# Mutations at the interface of a minibinder and a bacterial SET domain-containing protein

The starting design was a 91-residue minibinder that rested against a bacterial SET domain-containing protein mainly through its third and fourth strands. All structures and binding effects described here, however plausible, were computed rather than measured.

Target sequence: MLLCKTILEKSPIHGIGVFAACDIPKGTVIWEFTDGFDQEISAGLIEGLPAPARDCILKYAYRKPDSDLYVHCADDTRFFNHSENPTITSTSVDGPDIAACDIRAGEELTIDYRSYDADWERKLRSF

Starting design: GLGIKYTSKLEEVNPDLGIAELEVRPDPEREELLSPEEYDEFMRLVDELKREIRRELEEAGFEVLSIRRIPRYDENGQPYVILKVYIRPRQ

Predicted starting complex, target first:
Amino acid sequence: MLLCKTILEKSPIHGIGVFAACDIPKGTVIWEFTDGFDQEISAGLIEGLPAPARDCILKYAYRKPDSDLYVHCADDTRFFNHSENPTITSTSVDGPDIAACDIRAGEELTIDYRSYDADWERKLRSF
Amino acid sequence: GLGIKYTSKLEEVNPDLGIAELEVRPDPEREELLSPEEYDEFMRLVDELKREIRRELEEAGFEVLSIRRIPRYDENGQPYVILKVYIRPRQ
């Protein structure tokens, strides 16, 4: 679940991006998996879905490294764009995401897909 | 009535991140599965433990970044919960 105020806007990186609605100090917790709000979904369950639903989940959910589990974020977190110099960093597998630097209101929130999503290559190829 | 017991372990992932993992189980142990009402009480006790853990760690000089609750079932169908507590040294 997102723990800070954000705005969706057209992104100079790609498509829609998530932007800070206020100043965010370095080290602030931005996102955490929230039981009963966010969802872990098995690959087997996803494979059994109708094609439109499966395509939607695979577009937005990330695949945990060395796992058959996908994480489907219930909110605007799914629009985070990739950057090799991200403003958000993941603390660990299943851990919260934190601000990697001081972030000003109006700056885009970005994360390095390679740090948390085993499907990062497929997703970046569609840019 | 129904209580809880837990075991815990702590891992330092890096200088800025520790993970405490608690395995929380119903107490006393028994063969009979929890009723729906007992499961709700168990989960309420787990949430009380989450608040207590946060308080204790913060008093000990850590910042609690997140506490993730992971419901599980053992091989006999009895519920338990893994709490993963993400902490860092206070800045």
């Amino acid at each position: 679940m997102l723990l800070c105020k954000t705005i969706l806007e057209k992104s100079p990186i790609h498509g829609i991006g998530v932007f800070a609605a206020c100043d965010i100090p370095k080290g602030t917790v931005i996102w955490e998996f929230t039981d009963g709000f966010d969802q872990e979904i098995s690959a087997g369950l996803i494979e059994g879905l109708p094609a439109p639903a499966r395509d939607c989940i695979l577009k937005y959910a990330y695949r945990k490294p060395d796992s058959d589990l996908y994480v489907h974020c219930a909110d605007d977190t799914r629009f985070f764009n990739h950057s090799e110099n991200p403003t958000i960093t993941s603390t660990s597998v299943d851990g919260p995401d934190i601000a990697a630097c001081d972030i000003r209101a109006g700056e885009e929130l970005t994360i390095d897909y390679r740090s948390y999503d085993a499907d990062w290559e497929r997703k970046l190829r569609s840019f | 009535g129904l209580g809880i017991k837990y075991t815990s372990k702590l891992e330092e992932v890096n200088p800025d991140l520790g993970i405490a993992e608690l395995e929380v189980r119903p107490d006393p142990e028994r063969e009979e599965l929890l009723s729906p009402e007992e499961y709700d009480e168990f989960m309420r006790l787990v949430d009380e433990l989450k608040r207590e853990i946060r308080r204790e760690l913060e008093e000990a000089g850590f910042e609690v970044l997140s506490i993730r609750r992971i419901p599980r079932y053992d091989e006999n169908g009895q519920p338990y919960v893994i709490l993963k507590v993400y902490i860092r040294p206070r800045q």

On binder strand 3, L65 lay against target V29, S66 hydrogen-bonded to target E32, and R68 and R69 paired with acidic target residues. On strand 4, Y86 covered the target loop from D94 to P96, and R88 reached the backbone of target G27. This design was the initial running best.

1. The first candidate carried I70L on strand 3, where the isoleucine had no steady target contact. Given I70L, the variant was expected to far surpass the running best in binding the target, and the mutation was kept. L70 packed against target D94, while binder K50 and R72 gained salt bridges to target D35 and E40, respectively. Leucine's different branching may have let the strand settle more favorably.

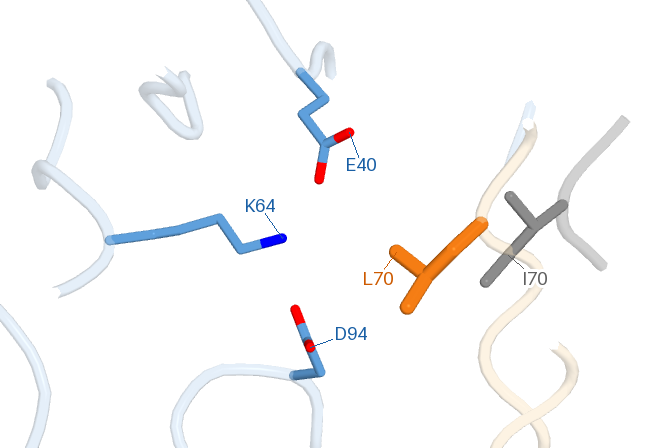
I70L beside target E40, K64 and D94, with the old side chain gray, the new one orange and target residues blue. Only one of the repeated predictions is pictured each time, with dashes for its possible hydrogen bonds; only those that persist from model to model count as bonds in the text.

2. R68L replaced a strand 3 arginine that touched target F33, formed salt bridges with target E40 and D94, and lay near target K64. Predicted engagement of the target by this variant waned sharply. Leucine still touched target F33 and D94 but could not form salt bridges, suggesting that packing alone was insufficient here.

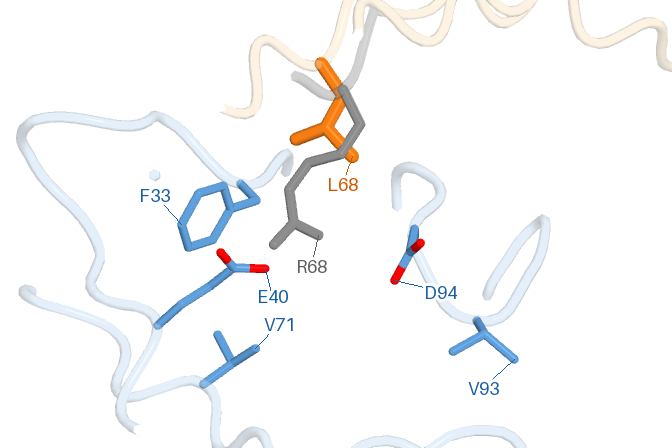
R68L with target F33, E40, V71, V93 and D94.

3. L65F enlarged the strand 3 residue resting on target V29. Judged against the running best, the variant's modelled hold on the target was looser. The ring also reached target P96, but binder S66 and Y86 lost packing against target E32 and D94, respectively. Its bulk may have disturbed these neighbors.

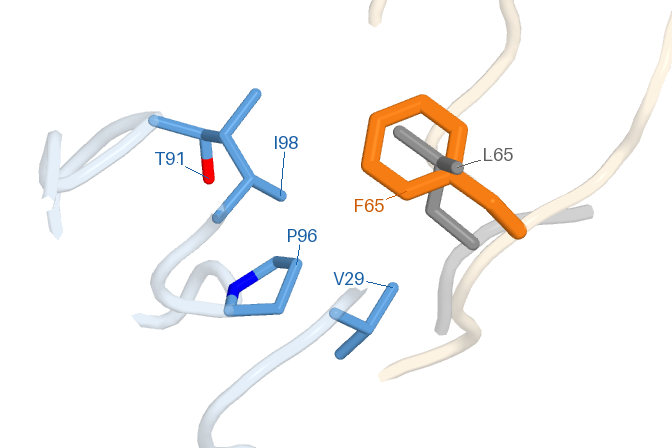
L65F with target V29, T91, P96 and I98.

4. V13A+N14M+L17I+I67V spanned strands 1 to 3. Binder V13 and N14 had no steady target contact, L17 lay against target T91, and I67 grazed target E32. Given these mutations, the variant was expected to surpass the running best in binding, and all four were retained. M14 packed against target T89 and T91, whereas the other three made only glancing contacts. Methionine's nonpolar reach plausibly helped, although its effect was not isolated.

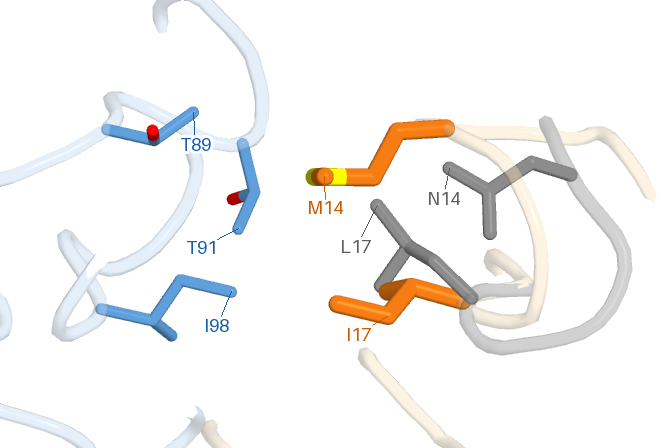
N14M and L17I with target T89, T91 and I98, the old binder overlaid on the new pose.

5. K84I replaced a strand 4 lysine that formed a salt bridge with target D94. Computed engagement of the target waned. Isoleucine touched the same aspartate, but nonpolar contact apparently could not substitute for charge pairing.

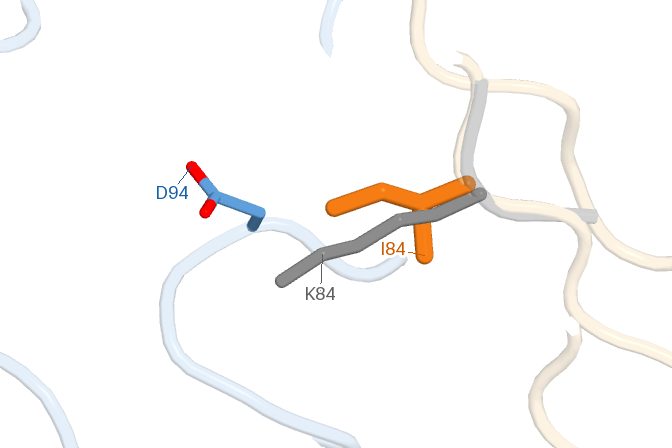
K84I with target D94.

6. Y86E altered the strand 4 tyrosine that covered target D94, G95 and P96 and hydrogen-bonded to target S92 and the G95 backbone. Judged against the running best, the variant's predicted hold was far looser. No reliable bound arrangement emerged, perhaps because a broad ring had given way to a negative charge near target D94.

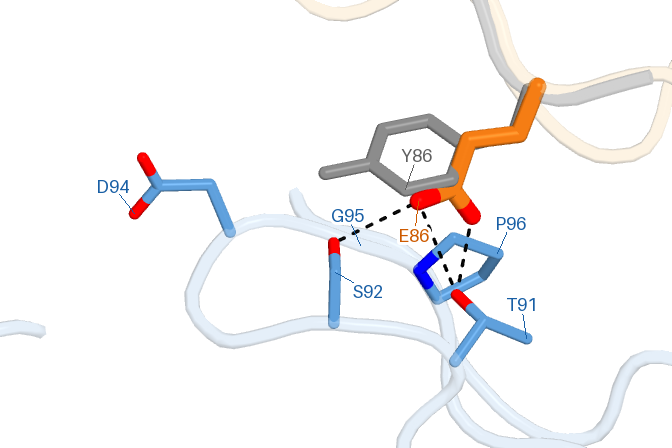
Y86E with target T91, S92, D94, G95 and P96.

7. R68T shortened the residue that lay against target F33 and D94 and paired with target E40. Given R68T, the variant was expected to fall short of the running best in binding. Of those contacts, threonine kept only F33, again pointing to the value of a long, positive side chain.

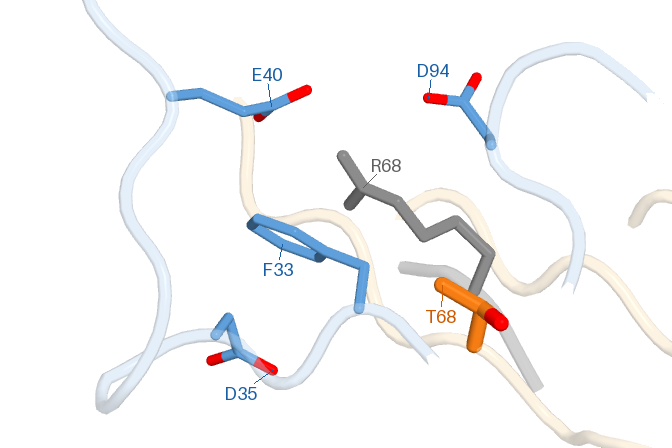
R68T with target F33, D35, E40 and D94.

8. A20L+Y86F changed a strand 2 alanine without steady target contact and removed the hydroxyl from the tyrosine over target D94 to P96. Predicted engagement of the target intensified, and both mutations were carried forward. F86 preserved the loop packing without the hydrogen bonds, suggesting that the ring was what mattered, while L20 made no steady target contact. The contacts did not explain the gain, and neither mutation could be credited alone.

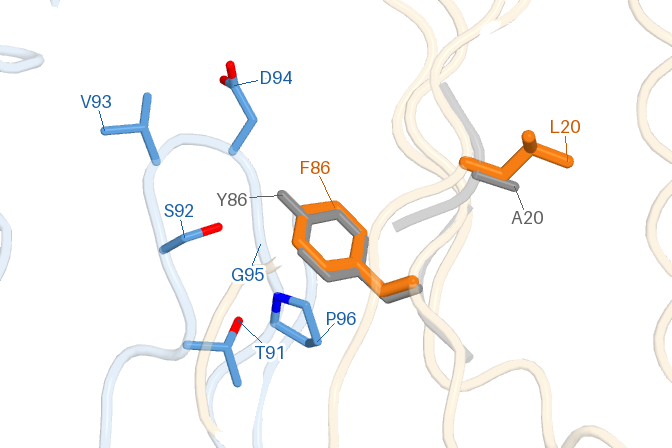
A20L+Y86F with the target loop from T91 to P96.

9. R88V replaced the strand 4 arginine hydrogen-bonded to the backbone of target G27. Judged against the running best, the variant's computed hold was looser. Valine, short and without a side-chain hydrogen-bond donor, made no lasting contact, which probably accounted for the decline.

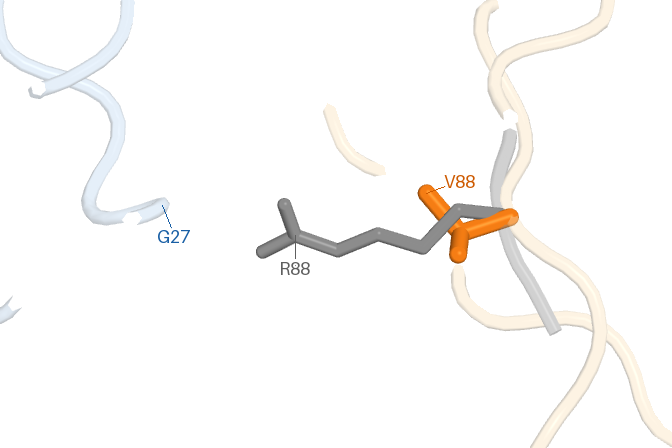
R88V with target G27.

10. L70K placed a charge where leucine rested on target D94. Given L70K, the variant was expected to bind less well than the running best. Lysine formed a salt bridge with target D94 but approached target K64, and binder R72 lost its pairing with target E40. Repulsion and the lost pairing may have outweighed the new bridge.

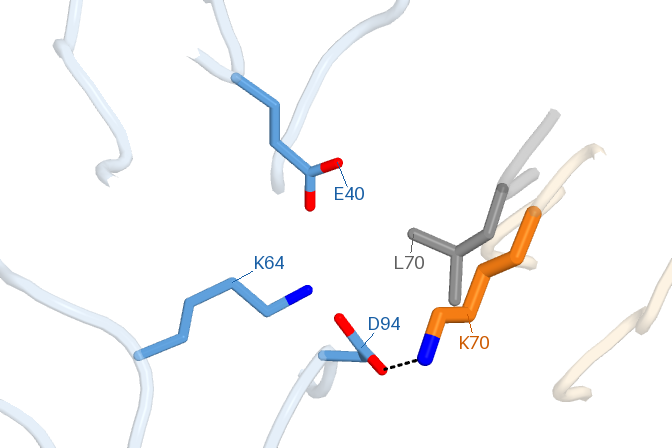
L70K with target E40, K64 and D94.

11. A13V+M14D+L20D+P26V altered strands 1 and 2. Binder A13 had grazed target T91 and S92, M14 had lain against target T89 and T91, and the others had no steady target contact. Modelled engagement of the target waned. V13 packed against target S92, but D14, D20 and V26 made no lasting contact. Losing the methionine's packing was one plausible cause, though the other mutations could have contributed.

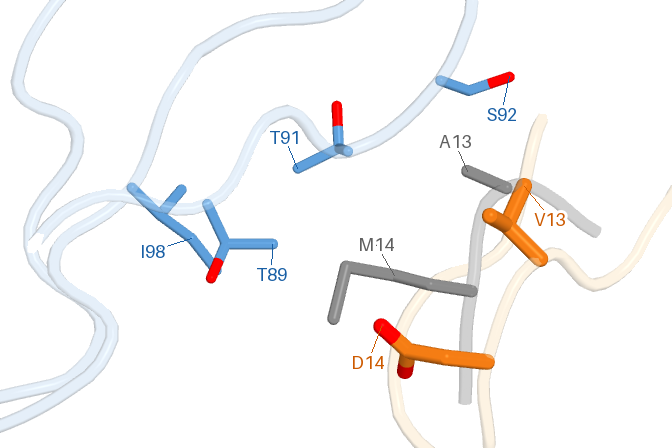
A13V and M14D with target T89, T91, S92 and I98.

12. R88N put a shorter polar residue in place of the arginine bonded to target G27. Judged against the running best, the variant's predicted hold was looser. Asparagine can donate hydrogen bonds, yet like valine it found no steady partner, suggesting that reach mattered.

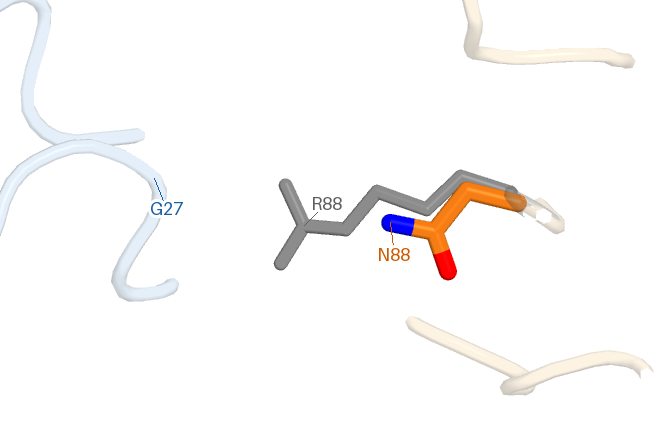
R88N with target G27.

13. R68L was tried in the newer background, where arginine touched target F33 and D94 and paired with target E40. Given R68L, the variant was expected to fall far short of the running best in binding. Leucine kept the packing but lost the salt bridge, and binder L70 again lost contact with target D94. That second loss, absent with threonine, might explain the larger penalty.

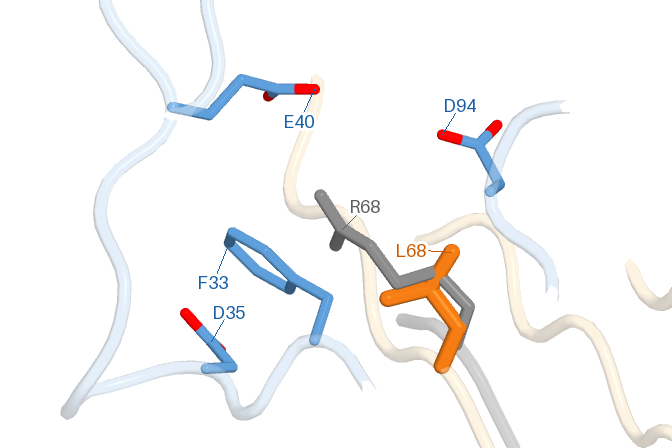
R68L with target F33, D35, E40 and D94.

14. A13T+R68K+L70F+R88P changed the alanine grazing target T91 and S92, the arginine paired with target E40, the leucine on target D94 and the arginine bonded to target G27. Computed engagement waned sharply, and the binder could not be placed with confidence. Proline may have disrupted strand 4, but the individual effects were inseparable.

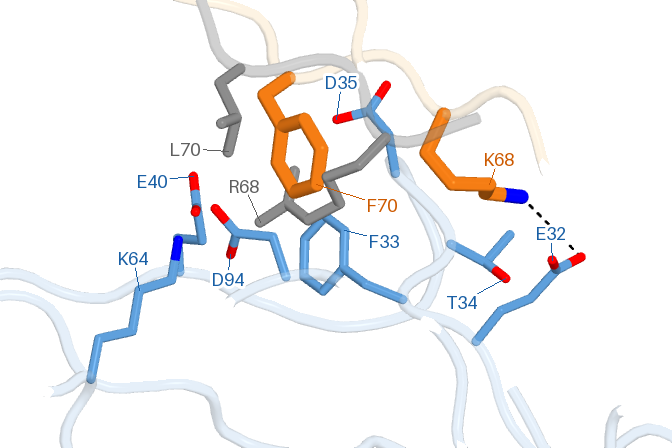
R68K and L70F with target E32 to D35, E40, K64 and D94.

15. F86E replaced the ring covering target D94, G95 and P96. Judged against the running best, the variant's modelled hold was far looser. As with Y86E, no dependable complex emerged, consistent with lost ring packing and repulsion from target D94.

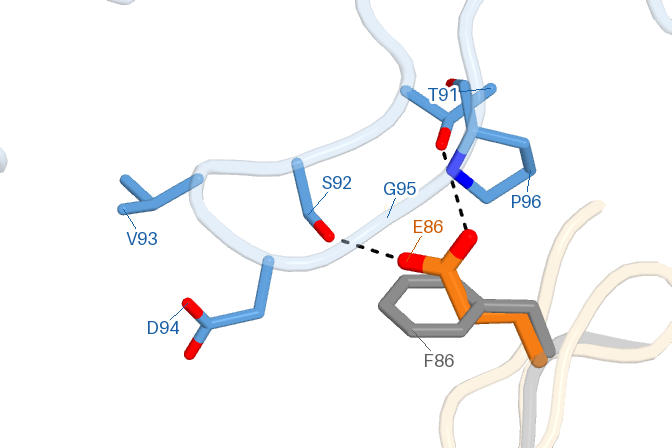
F86E with the target loop from T91 to P96.

16. S66Y enlarged the strand 3 serine that hydrogen-bonded to target E32 and touched target P96. Given S66Y, the variant was expected to fall short of the running best in binding. Tyrosine touched both residues and added packing and a backbone hydrogen bond with target F33, but lost the bond to E32. The small serine apparently fitted better.

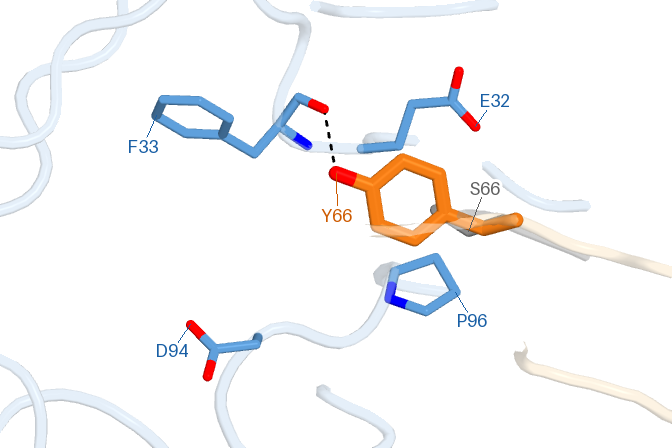
S66Y with target E32, F33, D94 and P96.

17. A13V+R72Y changed the alanine grazing target T91 and S92 and a strand 3 arginine paired with target E40 near target K64. Predicted engagement of the target waned. V13 remained marginal and Y72 made no steady contact, so the lost salt bridge was the likelier cause, although it was not isolated.

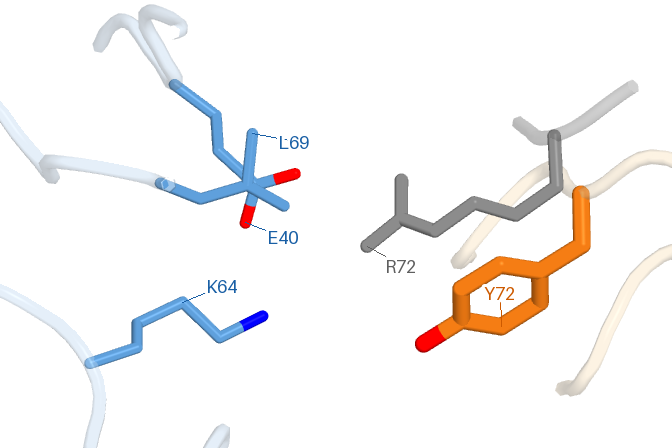
R72Y with target E40, K64 and L69.

The best design overall was candidate 8, which carried V13A+N14M+L17I+A20L+I67V+I70L+Y86F. It was predicted to bind far better than the starting design, with a confidently modelled interface.

Final design: GLGIKYTSKLEEAMPDIGILELEVRPDPEREELLSPEEYDEFMRLVDELKREIRRELEEAGFEVLSVRRLPRYDENGQPYVILKVFIRPRQ

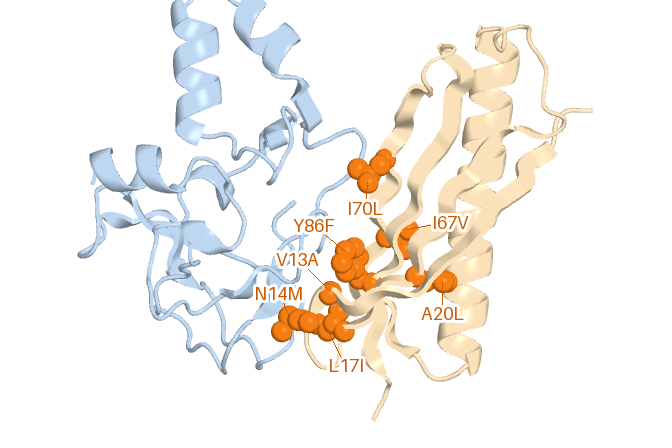
The whole final complex, with the target pale blue, the binder pale orange and side chains that differ from the start as orange spheres.

Overall, the predictions favored a binder that met this target's acidic residues with long, positive side chains: R68 and R72 at target E40, K84 at target D94, and R69, which was never varied, at target D35. They also favored leucine at binder position 70 and an aromatic ring at 86 against the target's D94 to P96 loop. Around these sat leucine at 65 on target V29, a small hydrogen-bonding serine at 66 on target E32, and an arginine at 88 long enough to reach target G27. Methionine at 14, on target T89 and T91, was supported only by combined mutations. The predictions most strongly disfavored glutamate at 86 and leucine at 68, and they also argued against aromatic bulk at 65 or 66, lysine at 70, and shorter, uncharged residues at 68, 84 or 88.